A binder for this site on a DUF2441 domain-containing protein from Brucella faces a mixed chemical problem. The surface interleaves aliphatic and aromatic side chains with charged groups and exposed backbone, so nonpolar surface must be covered without stranding polar atoms. The starting design is a 76-residue minibinder.

Target sequence: MQLRPATYWHLASRNSLIFNNAHFAKGYVQSISAIAVGEMAGCTTLYAAAGAEQRKEDIFETVRAKRFPHLPSRSKALFCFNSRVDAERAYIEWFNGANKELVELSIAEDAVIHTADSRLLNAAESEWENRANLYWTGASTDDPLFETIVHGHVFFPGWQEKPFGMLDPRQFRPA

Starting binder sequence: LKIKIDINPEVQKLVDFAMDKLRKSGVEVNDDIANFLAKNLKIIDAKAKDPARKIELAGKVANQVMITKDDAERPR

In silico complex, binder last:
Amino acid sequence: MQLRPATYWHLASRNSLIFNNAHFAKGYVQSISAIAVGEMAGCTTLYAAAGAEQRKEDIFETVRAKRFPHLPSRSKALFCFNSRVDAERAYIEWFNGANKELVELSIAEDAVIHTADSRLLNAAESEWENRANLYWTGASTDDPLFETIVHGHVFFPGWQEKPFGMLDPRQFRPA
Amino acid sequence: LKIKIDINPEVQKLVDFAMDKLRKSGVEVNDDIANFLAKNLKIIDAKAKDPARKIELAGKVANQVMITKDDAERPR
């Protein structure tokens, strides 16, 4: 399998179960979108099923399906960051600098990816359709926090390390 | 655990199998996970050919909990 040369980043809980799966698959993890065919067509991720904001996610998916059908669905994709800086900002802003590890990953060359500003999700319901169009075009706010969504395979180069495939967590602490 | 959709006993058996697999892997099963399993395993029960295939696919659905749990913790 050919990998893109760029490094991507994932925020994982300590003892994250994605690494258990990666360990037994020689570092590779596949998005549900790549297996949600035939008998599994319509299956989605835990992200899609979890908690709040289902109407927001439905609006974002409706816009994608109509106007950007070749881009990955948020309900079936894997999420990561295309820069260490944005992953570190997310660690601080989303998780209060706690209980996550920053992990390197690579994305398969044949994967389909989309990088978009996660700030666009922070809007009132009346704006969601417009924000979804901006999200799928890759537009940015004035202080973007980019996320990358993946249809296909990712590879965790640290997959053989135990107990975690992770970098030293002390490197995340802000100065 | 509260499952919000109607599932028949055969789907419930698949959900119970997937929850058992997750608990053995150290996952604490909650309402979000139970509803994720119910939704996806209902699809599989309707489409898969035979019971052995349904069990195989239920294992793949359970693995998606382990693969995407951190993604599910992202803000919306």
């Amino acid at each position: 399998m050919q990998l893109r040369p760029a490094t991507y980043w994932h925020l994982a809980s300590r003892n994250s179960l994605i690494f258990n799966n990666a360990h037994f698959a020689k570092g590779y993890v596949q998005s549900i979108s790549a297996i949600a065919v035939g008998e599994m067509a319509g299956c989605t991720t835990l992200y899609a099923a979890a908690g709040a904001e289902q109407r927001k996610e439905d609006i974002f998916e409706t816009v994608r399906a109509k106007r950007f059908p070749h881009l990955p669905s948020r309900s079936k994709a894997l999420f990561c960051f295309n820069s260490r800086v944005d992953a570190e900002r997310a660690y601080i802003e989303w998780f209060n600098g706690a209980n996550k590890e920053l992990v390197e990953l690579s994305i398969a060359e044949d994967a389909v990816i989309h990088t978009a500003d996660s700030r666009l999700l922070n809007a009132a319901e009346s704006e969601w359709e417009n924000r979804a169009n901006l999200y799928w075009t890759g537009a940015s706010t004035d202080d973007p926090l980019f996320e990358t969504i993946v249809h296909g395979h990712v590879f965790f180069p640290g997959w053989q390390e135990k107990p975690f495939g992770m970098l030293d967590p002390r490197q995340f602490r802000p100065a | 655990l509260k499952i919000k959709i109607d599932i028949n006993p055969e789907v419930q058996k698949l959900v119970d199998f997937a929850m058992d697999k997750l608990r053995k892997s150290g996952v604490e099963v909650n309402d979000d996970i139970a509803n994720f399993l119910a939704k996806n395993l209902k699809i599989i029960d309707a489409k898969a050919k035979d019971p052995a295939r349904k069990i195989e696919l239920a294992g793949k659905v359970a693995n998606q909990v382990m693969i995407t749990k951190d993604d599910a913790e992202r803000p919306r």

All structures and all effects of mutation described here are inferred from computational prediction, not measured. Each design is made from, and compared with, the best one so far, called the template. Mutated positions always belong to the binder.

## Design 1: position 74

Glutamine is put in place of Arg74, a residue in the binder's tail that lies against target Phe79 and Trp94 and forms a salt bridge with target Glu147. Following this mutation, the complex is predicted to be much less stable. No reliable binding geometry emerges. Glutamine is shorter and neutral, and probably cannot combine aromatic contact with charge pairing as arginine does.

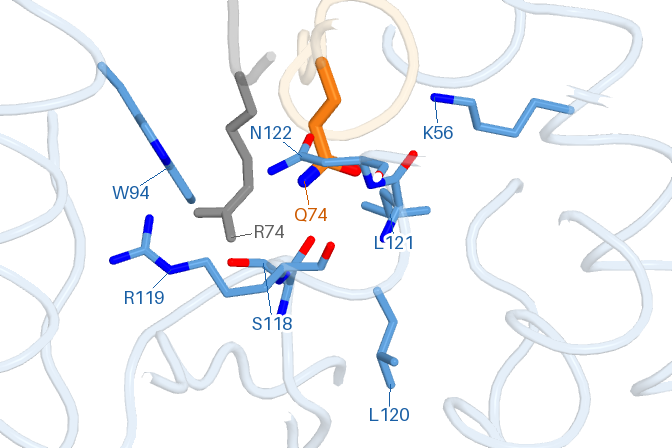
Glutamine (orange) in place of Arg74 (gray), laid onto the template's pose, with target residues including Lys56, Trp94 and Leu121 in blue. The close-ups each come from a single predicted structure, whose polar contacts are dashed; the discussion ignores those that don't recur across predictions.

## Design 2: position 71

Glutamate in place of Asp71 lengthens a helix 3 side chain that touches target Phe79 and hydrogen-bonds to its backbone. Versus the template, this variant is expected to be by far the weaker binder. Glu71 keeps both contacts, but hydrogen bonds from binder Asp70 to target Ser16 and binder Arg76 to target Ala50 disappear. Binder Arg74 gains contact with target Phe95 while approaching a like charge, the target's own Arg74. The extra methylene may push the neighboring segment out of alignment.

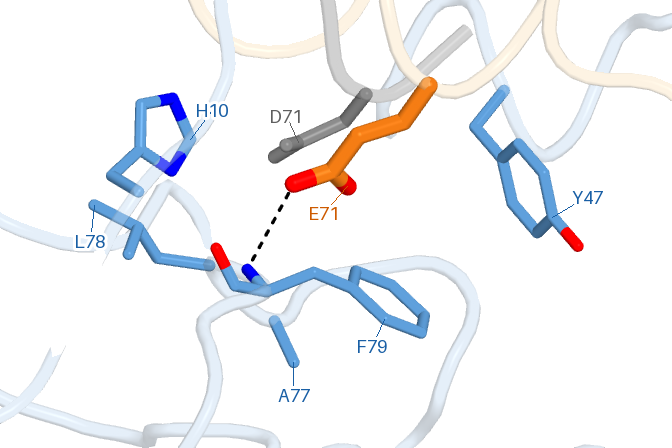
Glutamate in place of Asp71, with target His10, Tyr47, Leu78 and Phe79.

## Design 3: position 74

Glycine in place of Arg74 removes the side chain that meets target Phe79, Trp94 and Glu147. If this mutation is made, the binder is predicted to bind far worse. Its placement becomes uncertain. Glycine offers neither charge nor packing surface, and may also loosen the tail.

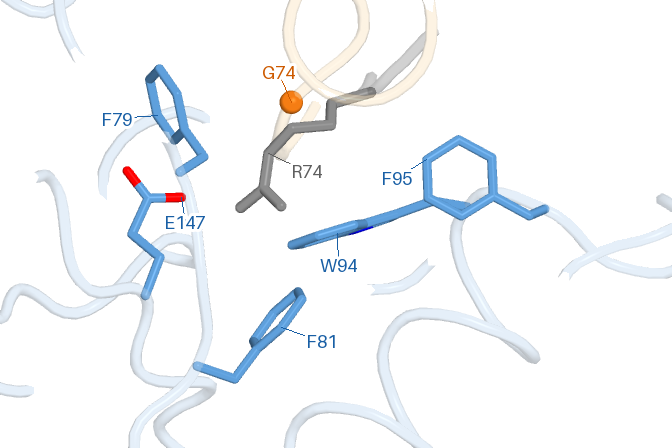
Glycine in place of Arg74, with target Phe79, Trp94, Phe95 and Glu147.

## Design 4: position 70

Tryptophan is introduced in place of Asp70. This helix 3 residue touches target Ala12, hydrogen-bonds to target Ser13 and Ser16, and pairs with target Lys100. The predicted outcome is a large loss of affinity. The model finds no dependable arrangement, plausibly because a bulky indole cannot replace a compact carboxylate among hydroxyl and amine groups.

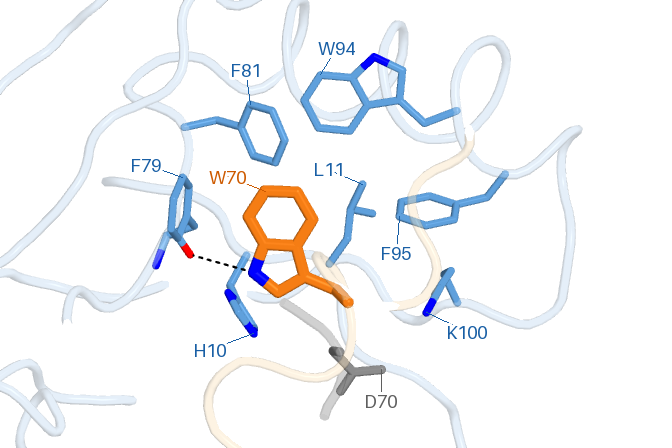
Tryptophan in place of Asp70, with target His10, Phe79, Trp94 and Lys100.

## Design 5: position 48

Phenylalanine in place of Ala48 enlarges a residue that rests on target Glu39 from the loop between binder helices 2 and 3. With this mutation, the modelled complex is much less stable. The ring reaches target Met40, and binder Lys60 meets target Ile35. However, binder Arg53 loses its salt bridge to target Glu39, and binder Lys47 its hydrogen bond to the target Ala41 backbone. The added bulk seems to displace polar contacts worth more than the new packing.

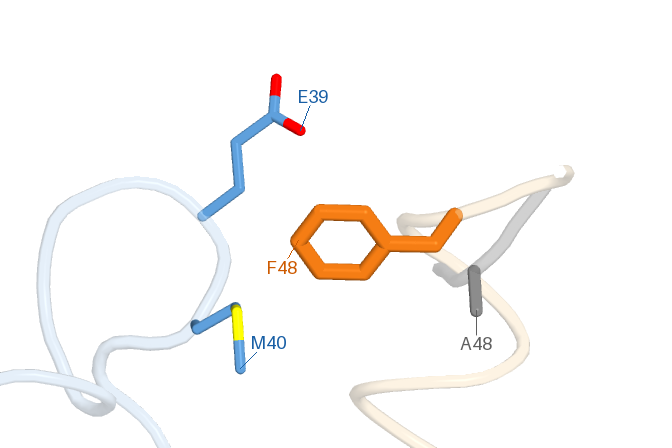
Phenylalanine in place of Ala48, with target Glu39 and Met40.

## Design 6: position 67

Serine in place of Ile67 changes a helix 3 residue nestled against target Ile18, Asn21 and Val29. Versus the template, the serine variant is predicted to be much the weaker binder. It has no well-defined docked position. A small hydroxyl side chain probably leaves this largely nonpolar patch uncovered.

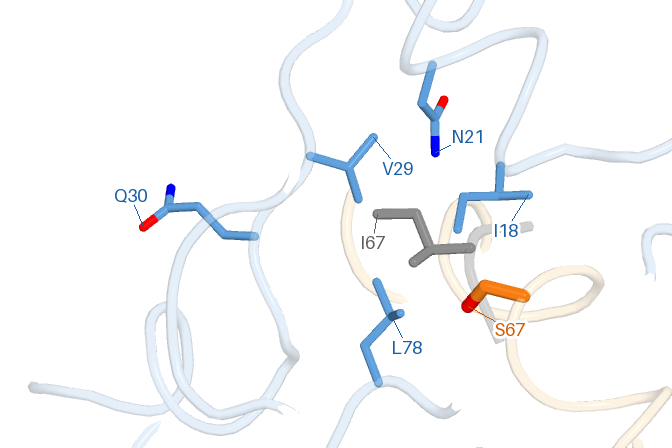
Serine in place of Ile67, with target Ile18, Asn21 and Val29.

## Design 7: position 72

Leucine is put in place of Ala72, whose methyl group on helix 3 touches target Leu46. If this mutation is made, binding is expected to be far worse. The binder cannot be placed with confidence. Although leucine suits a nonpolar neighbor chemically, the helix may lie too close to the target to admit it.

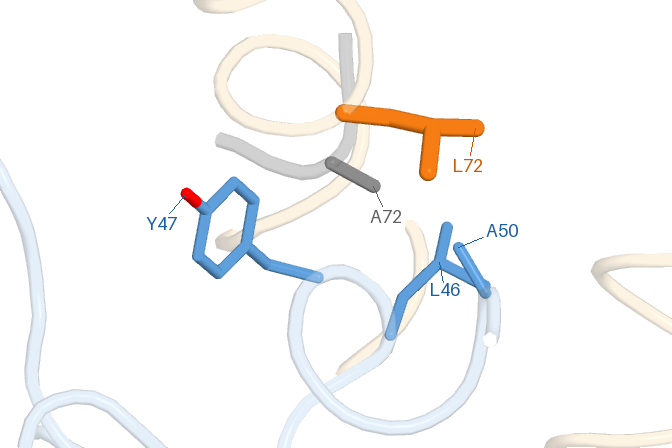
Leucine in place of Ala72, with target Leu46, Tyr47 and Ala50.

## Design 8: position 36

Glutamate in place of Phe36 exchanges a helix 2 ring that covers target Thr45, Leu46 and Ala49 for an acid. The prediction is a large loss of affinity. Glu36 hydrogen-bonds to target Thr44 and retains the first two contacts, but hydrogen bonds from binder Met66, Asp70 and Arg76 to target Ile18, Ser16 and Ala50, respectively, are lost. A carboxylate is probably costly to shield from water beside this nonpolar surface.

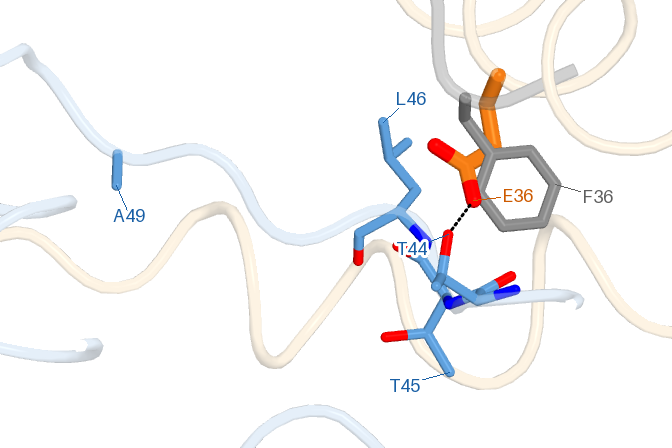
Glutamate in place of Phe36, with target Thr44, Thr45, Leu46 and Ala49.

## Design 9: position 43

Histidine is introduced in place of Ile43, which sits on helix 2 against the target loop at Gly42 and Cys43. Following this mutation, computed stability of the complex falls sharply. No trustworthy structure results. The flat, polar imidazole likely fits this stretch of loop less well than an aliphatic group.

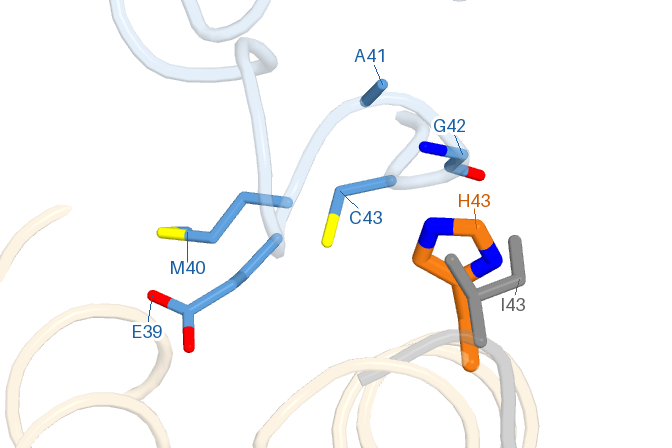
Histidine in place of Ile43, with the target loop from Glu39 to Cys43.

## Design 10: positions 57 and 76

This design has alanine in place of Leu57 and glycine in place of Arg76. Leu57, on helix 3, contacts target Glu39 and Met40. The terminal Arg76 touches target Tyr47 and Glu53, hydrogen-bonds to the backbone of target Tyr47 and Ala50, and pairs with target Glu57. Versus the template, the double mutant is predicted to be a far weaker binder. Its binding mode is unresolved. Two separate patches lose side chains at once, so the effect cannot be assigned to either.

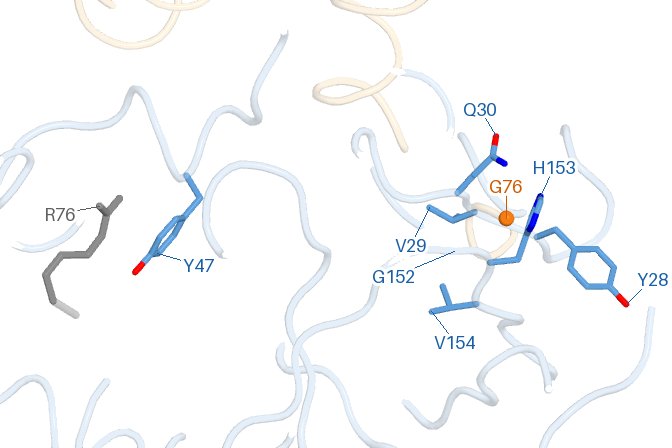
Glycine in place of Arg76, laid onto the template's pose, with target Tyr28, Val29, Gln30 and Tyr47.

## Design 11: position 74

Alanine in place of Arg74 leaves a methyl group where arginine meets target Phe79, Trp94 and Glu147. With this change, the binder is expected to bind much worse. Ala74 touches target Trp94 and Phe95, but the salt bridge is gone. Binder Arg76 leaves target Tyr47 and nears the like-charged target Arg74, while minor new contacts elsewhere do not compensate. Together, the three replacements suggest that both arginine's reach and its charge matter.

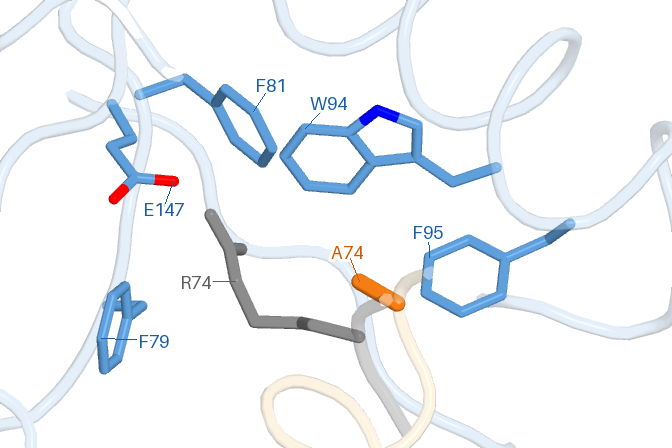
Alanine in place of Arg74, with target Phe79, Trp94, Phe95 and Glu147.

## Design 12: position 72

Valine in place of Ala72 adds two methyl groups at the contact with target Leu46. The predicted outcome is a steep drop in affinity. As with leucine, no convincing complex is obtained. Limited space would explain both results, and valine's branching is also unfavorable in a helix.

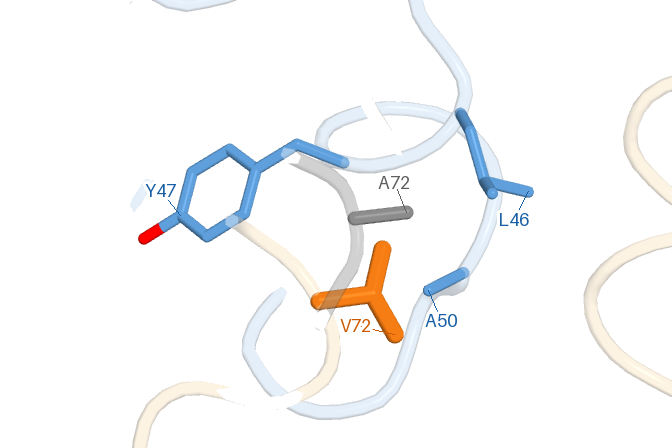
Valine in place of Ala72, with target Leu46, Tyr47 and Ala50.

## Design 13: position 40

Leucine is put in place of Asn40, a helix 2 residue that touches target Cys43 and hydrogen-bonds to the target Thr44 backbone. Following this mutation, the complex is predicted to be far less stable. The binder's position is ill defined. Leucine is similar in size but has no side-chain hydrogen bonding, and probably leaves a target backbone group without a partner.

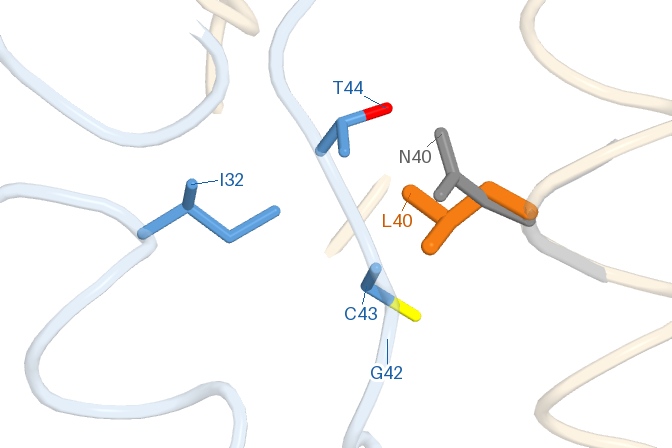
Leucine in place of Asn40, laid onto the template's pose, with target Ile32, Gly42, Cys43 and Thr44.

## Design 14: positions 36 and 44

Helix 2 receives tyrosine in place of Phe36 and valine in place of Ile44. Phe36 covers target Thr45, Leu46 and Ala49, and Ile44 contacts target Met40. Versus the template, this variant is predicted to be about as good a binder, and it is not carried forward. Tyr36 keeps the ring's contacts and adds a hydrogen bond to the target Thr44 backbone. Val44 only grazes the target loop, and binder Lys60 also leaves target Met40. The two mutations may offset each other, or each may be neutral.

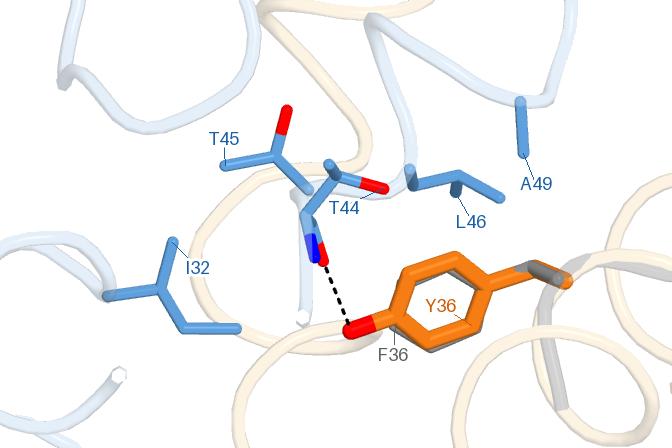
Tyrosine in place of Phe36, with target Thr44, Thr45, Leu46 and Ala49.

## Design 15: position 68

Serine in place of Thr68 removes a methyl group from a helix 3 residue that touches target Thr45 and hydrogen-bonds to the target Leu46 backbone. If this mutation is made, the binder is predicted to bind better, and the variant becomes the template. Ser68 only brushes target Thr45, Leu46 and Tyr47, while binder Asp32 now reaches target Ala50. The local contacts do not explain the gain, though a smaller residue may let the helices settle more comfortably.

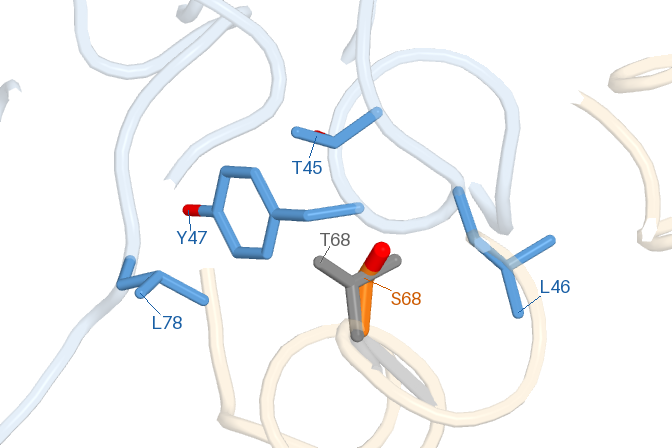
Serine in place of Thr68, with target Thr45, Leu46, Tyr47 and Leu78.

## Design 16: position 36

The Ser68 template receives serine in place of Phe36, the ring over target Thr45, Leu46 and Ala49. The predicted outcome is a gain of affinity, and this design is the new template. Ser36 contacts only target Leu46, but binder Ile67 and Ser68 pick up contacts with target Ile18 and Thr45, respectively. A ring thus appears dispensable, at least alongside Ser68. A small neutral residue may ease the fit without the cost of glutamate's charge.

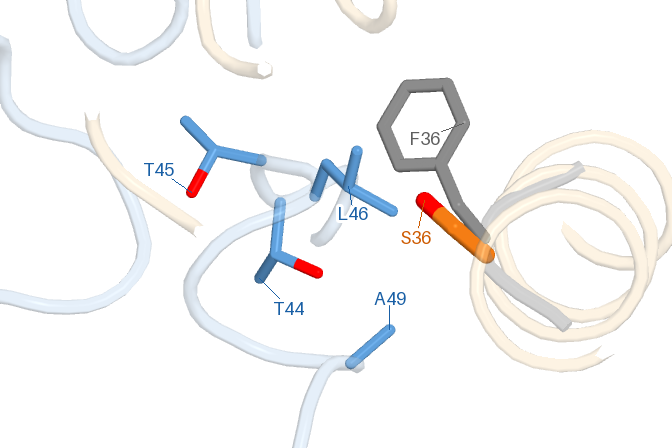
Serine in place of Phe36, with target Thr44, Thr45, Leu46 and Ala49.

## Design 17: positions 53 and 66

Helix 3 receives serine in place of Arg53 and isoleucine in place of Met66. Arg53 forms a salt bridge with target Glu39. Met66 lies on target Leu17 and makes a backbone hydrogen bond with target Ile18. Following these mutations, the modelled complex is much less stable. No reliable geometry is found. The lost charge pair, the stiffer branched side chain, or both could be responsible.

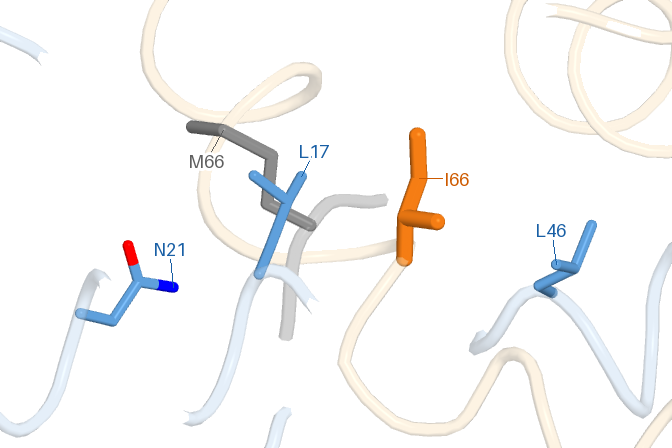
Isoleucine in place of Met66, with target Leu17, Asn21 and Leu46.

## Design 18: positions 25 and 69

This design has alanine in place of Ser25 and methionine in place of Lys69. Ser25, on helix 1, makes no consistent target contact, while Lys69, on helix 3, lies against target Leu17 and Leu46. Versus the template, the variant is predicted to be the stronger binder, and both mutations are kept. Ala25 grazes target Leu17, and Met69 contacts target Leu46. Binder Gln64 gains a hydrogen bond to the target Gln30 backbone and binder Glu73 meets target Phe95, although binder Val27 and Lys60 lose contacts. Removing a charge beside leucines may help, as may alanine's helical preference, but neither mutation is tested alone.

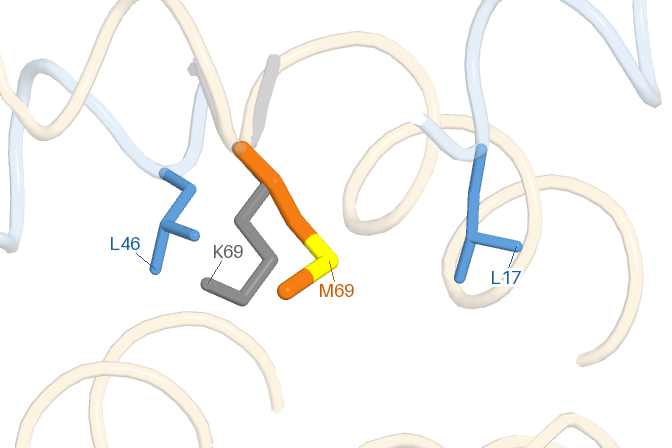
Methionine in place of Lys69, with target Leu17 and Leu46.

## What the target favors

Design 18 is the best overall, carrying Ala25, Ser36, Ser68 and Met69. Its interface is modelled with confidence, and it is predicted to bind far better than the starting design.

Final binder sequence: LKIKIDINPEVQKLVDFAMDKLRKAGVEVNDDIANSLAKNLKIIDAKAKDPARKIELAGKVANQVMISMDDAERPR

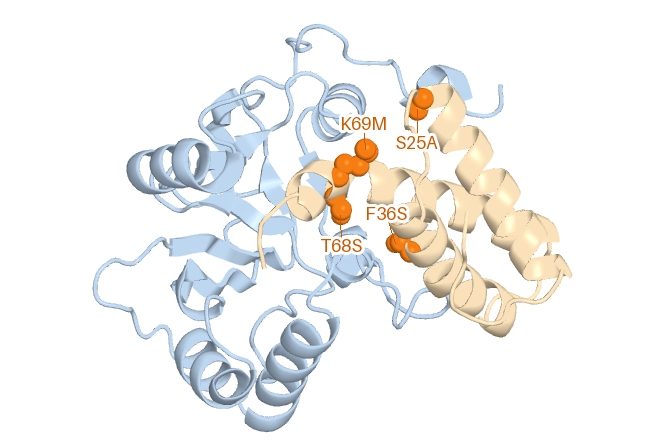
The final complex, with the target pale blue, the binder pale orange and the side chains that differ from the start as orange spheres.

The predictions favor an interface carried by helix 2, the end of helix 3 and the tail. Its polar positions need closely matched side chains: arginine at 74 for target Phe79, Trp94 and Glu147, aspartate at 70 for target Ser13 and Ser16, and aspartate at 71 and asparagine at 40 for the target backbone. Isoleucine suits both 67, against target Ile18 and Val29, and 43, against target Gly42 and Cys43. Binder Arg53, Leu57, Met66 and Arg76 seem worth keeping, although each is changed only as part of a pair.

Around target Leu46, the predictions favor small or uncharged side chains: serine at 36 and 68, alanine at 72 and, less certainly, methionine at 69 together with alanine at 25. They disfavor added bulk at 48, 70 and 72, an acid at 36, a longer acid at 71, polar replacements for the isoleucines at 43 and 67, and removal of the polar groups at 40 and 74.